# Designing a nanobody against an XRE family regulator

The target is a bacterial transcriptional regulator of the XRE family.

Target sequence: MKKTIPGWDDTRITSSSGNIFVDLGFDEAEAQIMAMRVELMVSIEKHIAAQGWTQAEAAKRLGITQPRVSKLKKGAWDEFSVDMLLTLAARAGLHPELRLAA

Starting nanobody, numbered sequentially along the chain: QWQLVESGGGLVQAGGSLRLSCTASGRTDGYFGMGWYRQTAGNEREWVAFIIYGGRINYADSVKGRFTISRDNAKNTVYLQMNSLKPEDTAVYYCALIVMSPADGGLEFYWGQGTPVTVSS

Folding the sequences together gives this model.
Amino acid sequence: MKKTIPGWDDTRITSSSGNIFVDLGFDEAEAQIMAMRVELMVSIEKHIAAQGWTQAEAAKRLGITQPRVSKLKKGAWDEFSVDMLLTLAARAGLHPELRLAA
Amino acid sequence: QWQLVESGGGLVQAGGSLRLSCTASGRTDGYFGMGWYRQTAGNEREWVAFIIYGGRINYADSVKGRFTISRDNAKNTVYLQMNSLKPEDTAVYYCALIVMSPADGGLEFYWGQGTPVTVSS
């Protein structure tokens, strides 16, 4: 049963630090990597949807199998490294860039 | 959709033990982690313990050494063994599930209804 708390999105956690993984006790470096993986997976899925690709078309475009596309869409985040996700984003035409905030 | 069912709360004397359980039902993938939060009257809900996919566990400093989280993957159930309980542990304990769902905008958070724990001195 899903419950909403004041100040919390009913489908998301409102983090006091801006990074839920920090709030769950992961060190900051690890939490940044975890957040980057989530962001990359979301961006790739949004792009697939925006292009209207079927799962077969996405598999061809991304250079991976259809079952692998299914795992990406379902959020099997620990099966995709940042390097893999950057590669998939580039193949999808997203032009990923890495920037370090000051 | 995910549904969470908690149990195991109650009244216990300081120094005593309780074991909470939480069973998740729903889809079998996208599961990122399960854990426990707690809330005292007039305060924000605070994180207690969490176990993520792959088995990594984290605890809040206030419960380290006294609380143990574990998971039974076959039952989609997490347990919180609470030992050496203190009056300060009195709270409503909420099971939490985080699901990674890229199609739905990333992380989704699900709560149980809460199970009250009272530790008397």
């Amino acid at each position: 049963m899903k419950k909403t708390i004041p100040g919390w999105d009913d489908t998301r956690i409102t983090s006091s630090s801006g990074n839920i993984f920090v709030d769950l006790g992961f060190d900051e470096a690890e939490a940044q990597i975890m957040a980057m993986r989530v962001e990359l997976m979301v961006s790739i899925e949004k792009h697939i949807a925006a292009q209207g690709w079927t799962q077969a078309e996405a598999a061809k475009r991304l250079g991976i199998t259809q079952p692998r596309v299914s795992k990406l869409k379902k959020g099997a985040w620990d099966e995709f490294s940042v390097d893999m996700l950057l590669t998939l984003a580039a193949r999808a035409g997203l032009h990923p860039e890495l920037r370090l905030a000051a | 959709q995910w549904q969470l069912v908690e149990s195991g709360g109650g009244l216990v004397q300081a120094g005593g033990s309780l074991r909470l359980s939480c069973t998740a039902s729903g889809r079998t993938d996208g599961y990122f982690g399960m854990g426990w939060y707690r809330q005292t009257a007039g305060n924000e809900r605070e994180w207690v313990a969490f176990i993520i996919y792959g088995g990594r566990i984290n605890y809040a400093d206030s419960v380290k050494g006294r609380f143990t989280i574990s998971r039974d993957n076959a039952k989609n159930t997490v347990y919180l063994q609470m030992n050496s309980l203190k009056p300060e542990d009195t709270a409503v304990y909420y099971c939490a599930l985080i699901v990674m769902s890229p199609a739905d905008g990333g992380l989704e958070f699900y709560w149980g209804q809460g199970t009250p724990v009272t530790v008397s001195s």

All structures and effects described here are computed predictions, and none has been confirmed by experiment.

## The CDR3 loop and its CDR2 partner

What happens when the binder's leucine 107, in CDR3, changes to tryptophan? Computed binding stays about level, so the starting sequence remains the working design. The larger ring keeps target Val38 and reaches Ile20 and Phe21, but the binder shifts and loses contacts with target Lys74 and Asp78, which may cancel the gain.

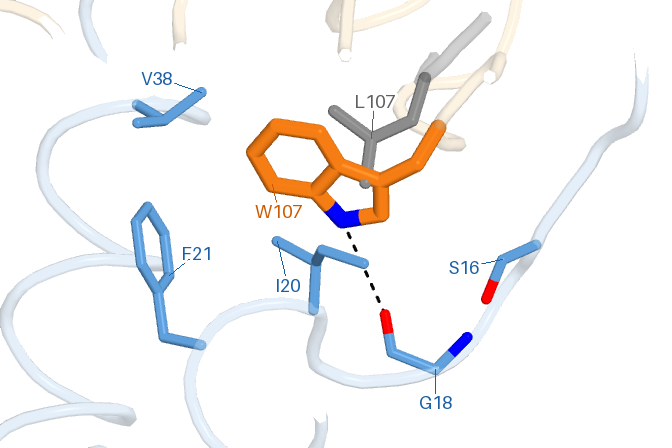
Leucine 107 (gray, overlaid on the new pose) to tryptophan (orange), near target Ile20, Phe21 and Val38 (blue). The close-ups each come from a single predicted structure, whose polar contacts are dashed; the discussion ignores those that don't recur across predictions.

What about reversing a CDR3 charge, with aspartate 104 to arginine? This is predicted to strengthen binding, and it joins the working design. Neither side chain touches the target steadily, so direct contacts don't explain the result. As the pose shifts, binder Tyr37 meets target Leu24, while binder Asn58 loses its hydrogen bonds.

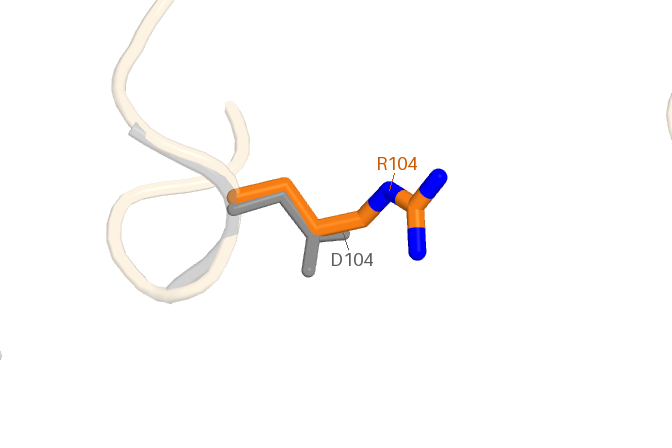
Aspartate 104 to arginine, with no target residue near enough to show.

How does tyrosine 53 to alanine in CDR2 fare alongside isoleucine 98 to leucine in CDR3? Computed binding goes up, and both mutations are kept. Alanine largely gives up tyrosine's contact with target Asp78, and position 98 still only grazes target Leu24. The benefit may come from a shift that returns binder Phe50 and Asn58 to that leucine, though neither mutation can be credited alone.

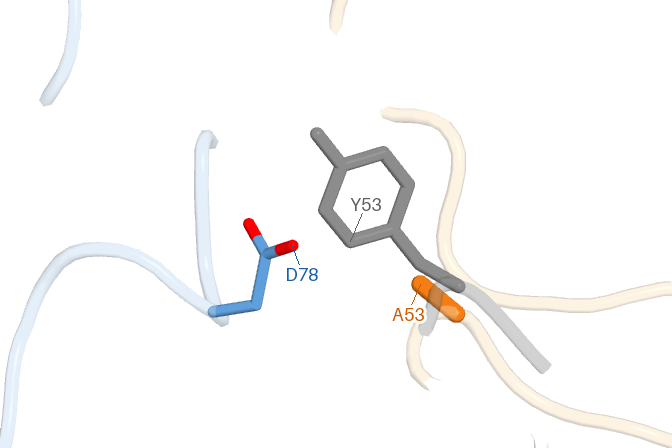
Tyrosine 53 to alanine, beside target Asp78.

Does glycine 105 to tyrosine suit CDR3? It is expected to reduce affinity, so glycine stays. Glycine only brushes target Val42, whereas tyrosine rests against Lys46. The added contact doesn't explain the drop; perhaps the loop needs glycine's flexibility.

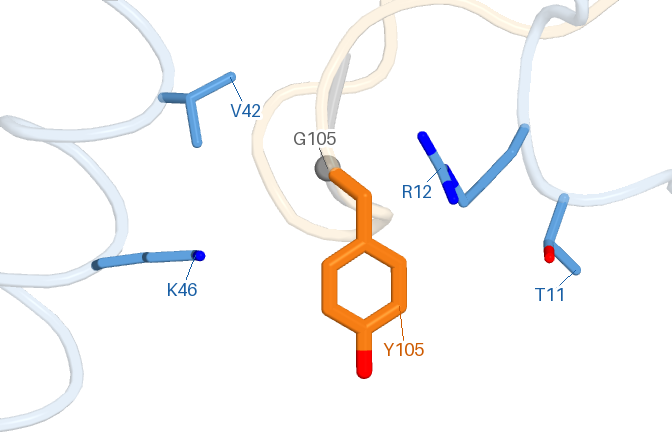
Glycine 105 to tyrosine, near target Val42 and Lys46.

Back in CDR2, what does alanine 53 to isoleucine do? It is expected to enhance affinity and enters the working design. Alanine hardly reaches target Asp78, while isoleucine sits against it, suggesting that the branched side chain fills a gap without disturbing its neighbors.

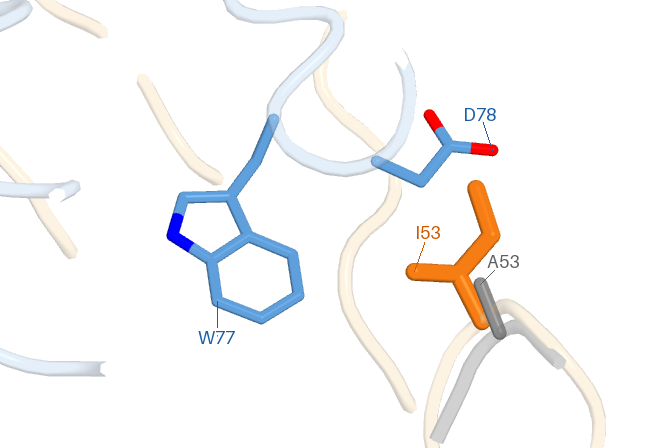
Alanine 53 to isoleucine, next to target Trp77 and Asp78.

## Around the target's Phe26

What comes of pairing glycine 30 to alanine in CDR1 with isoleucine 52 to phenylalanine in CDR2? Computed binding falls sharply, and neither is kept. Alanine touches target Lys74 but lacks glycine's backbone hydrogen bond to it. Phenylalanine extends beyond target Phe26 to Leu24 and Trp77, while binder Ile53 and Pro102 lose contacts. Either mutation could be responsible.

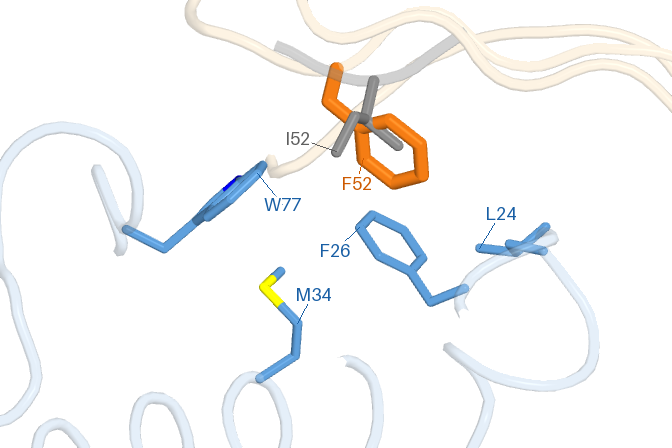
Isoleucine 52 to phenylalanine, among target Leu24, Phe26, Met34 and Trp77.

How does CDR2 respond to arginine 56 to asparagine plus asparagine 58 to tyrosine? The pair is predicted to be very harmful and is set aside. Beforehand, Arg56 lies against target Phe26 and forms a salt bridge with Glu30, while binder Asn58 hydrogen bonds to the backbone of target Leu24. The variant cannot be placed reliably, so its contacts are unknown.

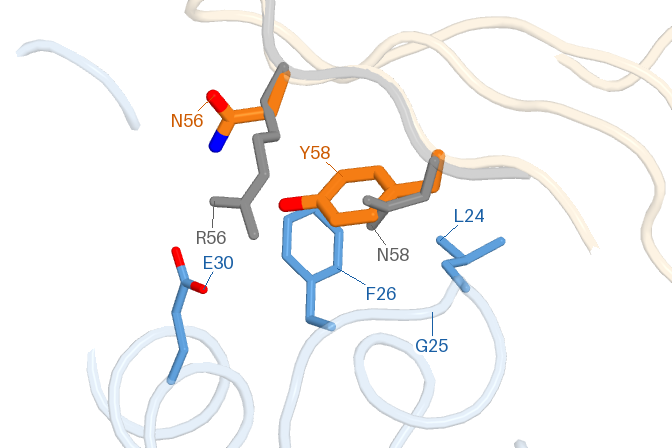
Arginine 56 to asparagine and asparagine 58 to tyrosine, overlaid on the earlier pose beside target Leu24, Gly25, Phe26 and Glu30.

## The hydrophobic contacts of CDR1 and CDR3

What follows from phenylalanine 109 to leucine in CDR3? It is predicted to weaken binding, so phenylalanine stays. The ring lies against target Ile13 and Ile20, whereas leucine only skims Trp8, Arg12 and Ile13. Although hydrophobic, leucine seems too small to cover this patch.

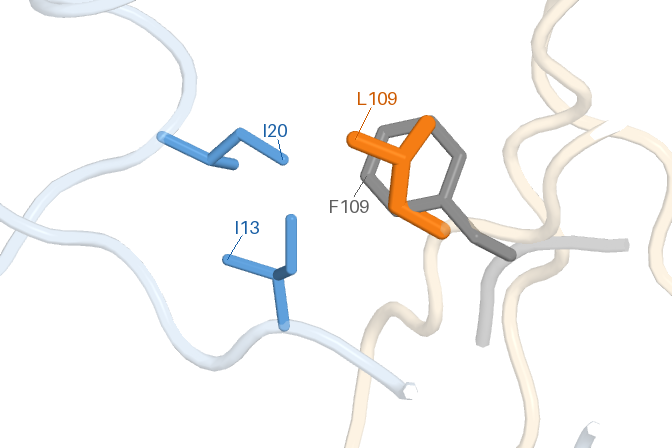
Phenylalanine 109 to leucine, by target Ile13 and Ile20.

And phenylalanine 32 to tyrosine, which adds a hydroxyl in CDR1? Computed binding goes down steeply, and the mutation is dropped. The ring keeps target Trp77 but trades Phe21 for Val38 and Gly75 as the pose shifts, and binder Pro102 loses target Met41 and Lys73. A polar group may be hard to accommodate in these oily surroundings.

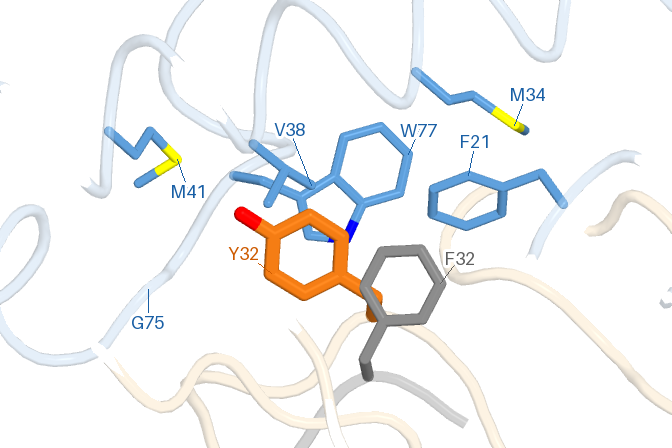
Phenylalanine 32 to tyrosine, among target Phe21, Val38, Gly75 and Trp77.

What if CDR3 takes both methionine 100 to tyrosine and phenylalanine 109 to arginine? This is expected to reduce affinity greatly, leaving the working design unchanged. Tyrosine gives up methionine's contact with target Val38 and hydrogen bonds to the backbone of Met41 and Val42. Arginine keeps target Ile20 but loses Ile13, putting a charge on a nonpolar patch. The binder also shifts, breaking CDR1's contacts with target Lys74, so the new bonds apparently cannot cover the losses.

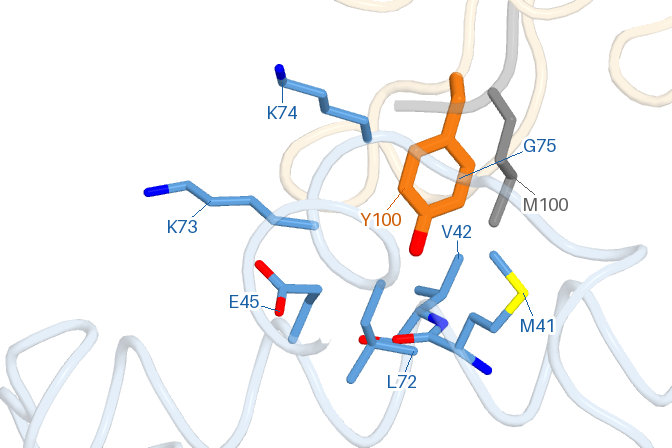
Methionine 100 to tyrosine, near target Met41, Val42, Lys73, Lys74 and Gly75.

## The polar contacts of CDR2

Where does isoleucine 53 to serine lead when combined with arginine 56 to tyrosine? It brings a large drop in computed binding, and both mutations are discarded. Serine swaps packing for a hydrogen bond to target Asp78. Tyrosine touches target Phe26, Met34 and Trp77 but cannot make the salt bridge to Glu30, a plausible cost that this trial doesn't isolate.

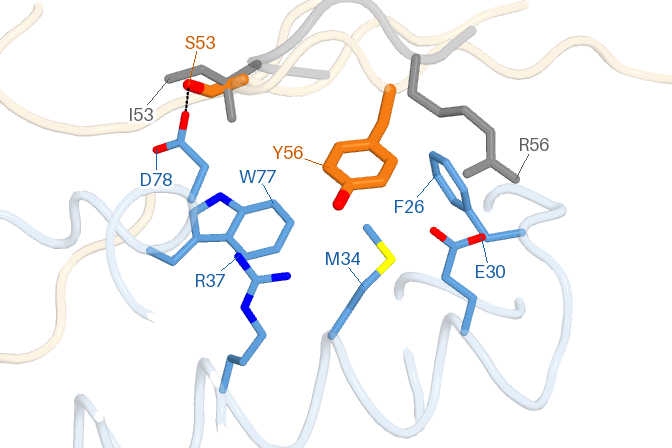
Isoleucine 53 to serine and arginine 56 to tyrosine, with target Phe26, Glu30, Met34, Trp77 and Asp78.

What is the effect of asparagine 58 to serine? It is predicted to be harmful, so asparagine remains. Serine preserves the hydrogen bond to the backbone of target Leu24 but no longer rests on Gly25, suggesting that asparagine's reach matters along with its polarity.

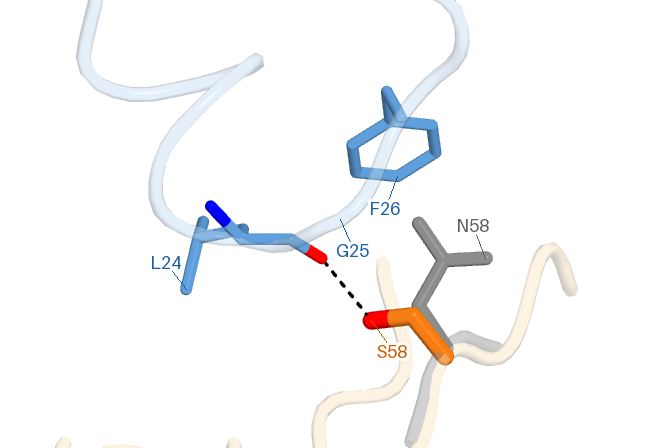
Asparagine 58 to serine, beside target Leu24, Gly25 and Phe26.

How do arginine 56 to valine and, in CDR3, methionine 100 to phenylalanine fare together? They are predicted to weaken binding and are not kept. Valine retains target Phe26 without the bridge to Glu30. Phenylalanine leaves target Val38 and gains Val42, Lys73 and Lys74, possibly crowding binder Asp29 and Pro102, which lose their contacts with those lysines. The two effects cannot be separated.

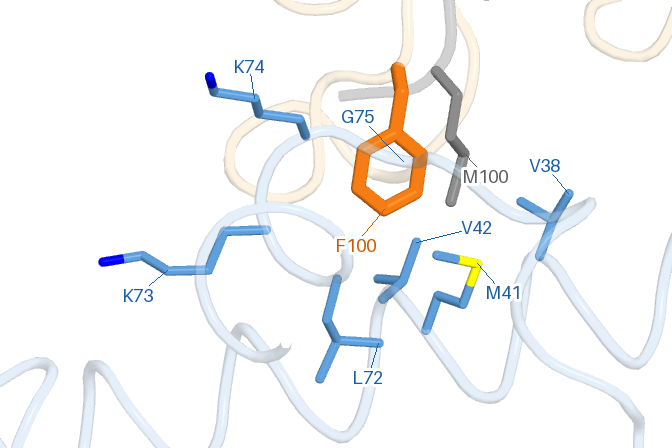
Methionine 100 to phenylalanine, near target Val38, Met41, Val42, Lys73 and Lys74.

What does isoleucine 53 to tyrosine, a return to the starting residue, do? Computed binding goes down substantially, and isoleucine stays. Tyrosine touched target Asp78 in the starting design but finds no steady partner here. In this pose, compact isoleucine probably fits against Asp78 better than a long, flat ring.

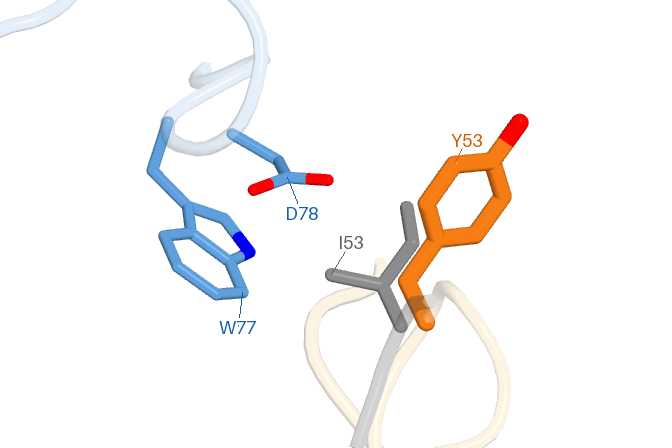
Isoleucine 53 to tyrosine, near target Trp77 and Asp78.

What about isoleucine 53 to arginine, with phenylalanine 109 to tyrosine in CDR3? The combination is expected to reduce affinity, so neither is carried forward. Arginine adds a salt bridge to target Asp78, tyrosine keeps target Ile13 and Ile20, and the pose shifts. These contacts look favorable and don't account for the decline.

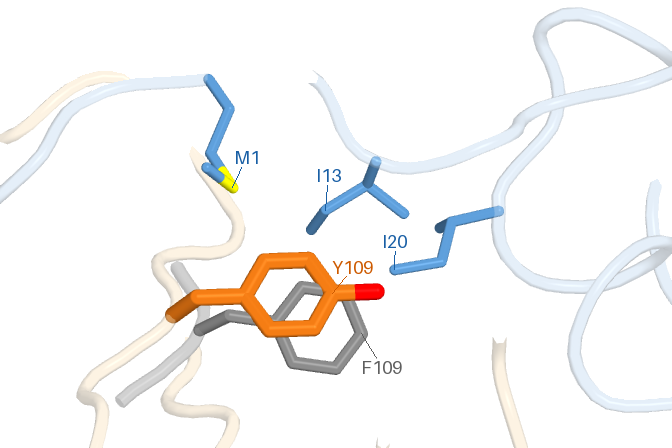
Phenylalanine 109 to tyrosine, by target Met1, Ile13 and Ile20.

## Along the target's stretch from Ile20 to Phe26

How does leucine 107 to tryptophan behave in the current working design? This time it is predicted to weaken binding severely and is rejected. Leucine now touches both Phe21 and Val38 of the target. Tryptophan adds target Ile20, but binder Asn58 loses target Gly25, and binder Pro102 trades target Met41 for Val42. The contrast with the first trial suggests that room for bulk depends on the rest of the binder.

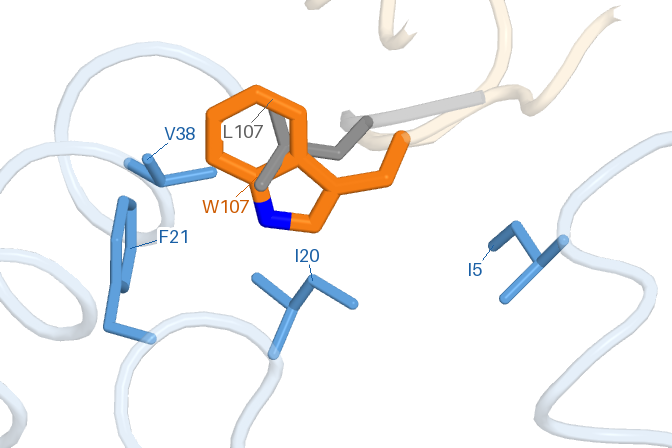
Leucine 107 to tryptophan, among target Ile5, Ile20, Phe21 and Val38.

Does asparagine 58 to isoleucine suit CDR2? Computed binding goes down, and asparagine is retained. Isoleucine lies against target Gly25 and Phe26 but cannot hydrogen bond to the Leu24 backbone. Together with the serine trial, this suggests the position needs both the bond and the packing.

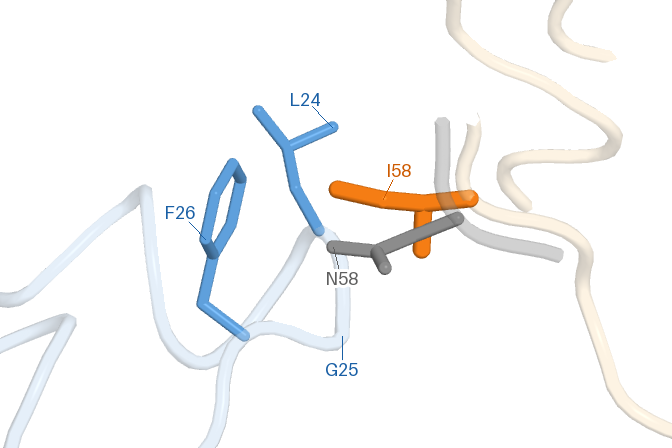
Asparagine 58 to isoleucine, beside target Leu24, Gly25 and Phe26.

In CDR1, what results from phenylalanine 32 to isoleucine? It is predicted to be harmless but offers no clear gain, so phenylalanine stays. Isoleucine holds target Trp77 and lets go of Phe21. Given tyrosine's result, staying nonpolar seems to matter more here than being aromatic.

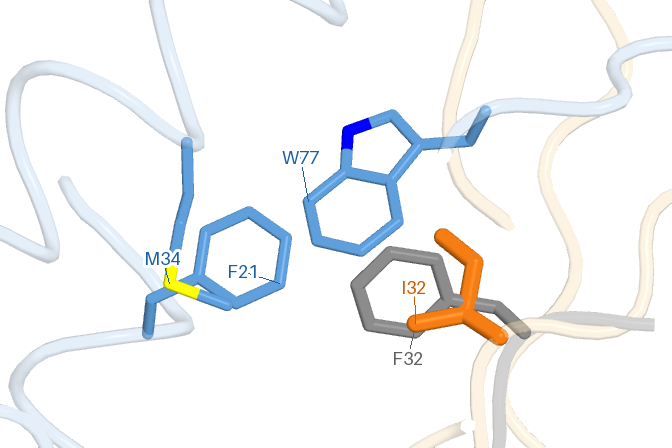
Phenylalanine 32 to isoleucine, near target Phe21, Met34 and Trp77.

What does phenylalanine 109 to alanine do in CDR3? It is expected to reduce affinity and is not adopted. Alanine loses target Ile13 and Ile20 and only grazes Lys2. As with leucine, a smaller side chain appears to leave the hydrophobic patch uncovered.

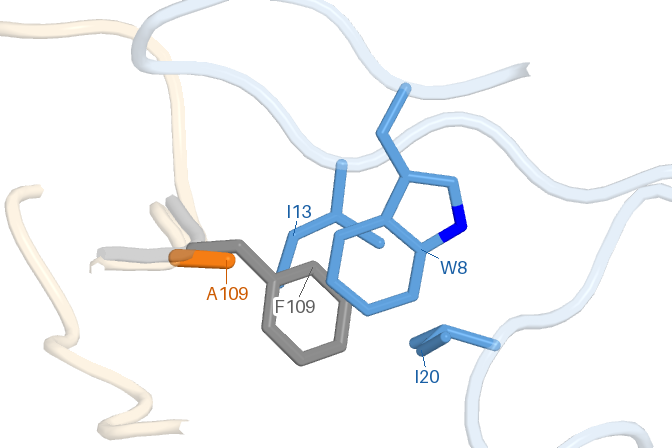
Phenylalanine 109 to alanine, with target Trp8, Ile13 and Ile20.

## The whole interface

The best design combines tyrosine 53 to isoleucine, isoleucine 98 to leucine and aspartate 104 to arginine. Its computed binding is far stronger than the starting nanobody's, and its interface is predicted with confidence.

Final sequence: QWQLVESGGGLVQAGGSLRLSCTASGRTDGYFGMGWYRQTAGNEREWVAFIIIGGRINYADSVKGRFTISRDNAKNTVYLQMNSLKPEDTAVYYCALLVMSPARGGLEFYWGQGTPVTVSS

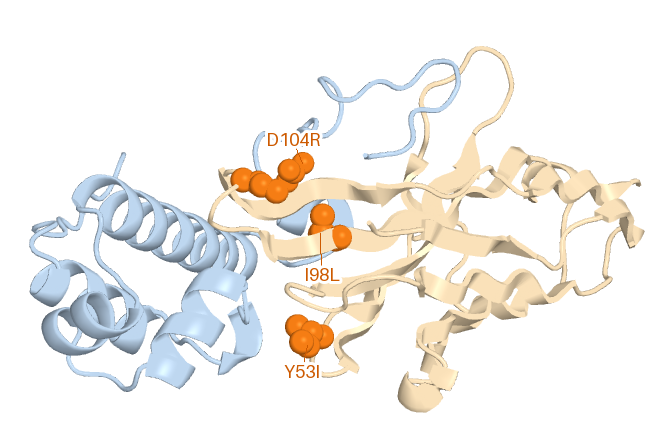
The final complex, with the target in pale blue, the binder in pale orange and the mutated side chains as orange spheres.

The predictions favor a binder that covers this target's hydrophobic surface with closely fitting side chains. That means phenylalanine or isoleucine at 32 against target Trp77, leucine at 107 against target Phe21 and Val38, and phenylalanine at 109 across target Ile13 and Ile20. Isoleucine is also the preferred residue at 53, even though it faces the target's charged Asp78.

Among the polar contacts, the predictions favor asparagine at 58, which both bonds to the target backbone and packs against it. They also support keeping binder Gly30 on the backbone of target Lys74, binder Arg56 paired with target Glu30, and the binder's nonpolar Ile52 and Met100, although these were only changed in paired trials. The mutations to avoid are tyrosine at 32, 53 or 105, tryptophan at 107 and smaller side chains at 109. An extra contact is not enough in itself, since many variants gain one and still lose predicted affinity.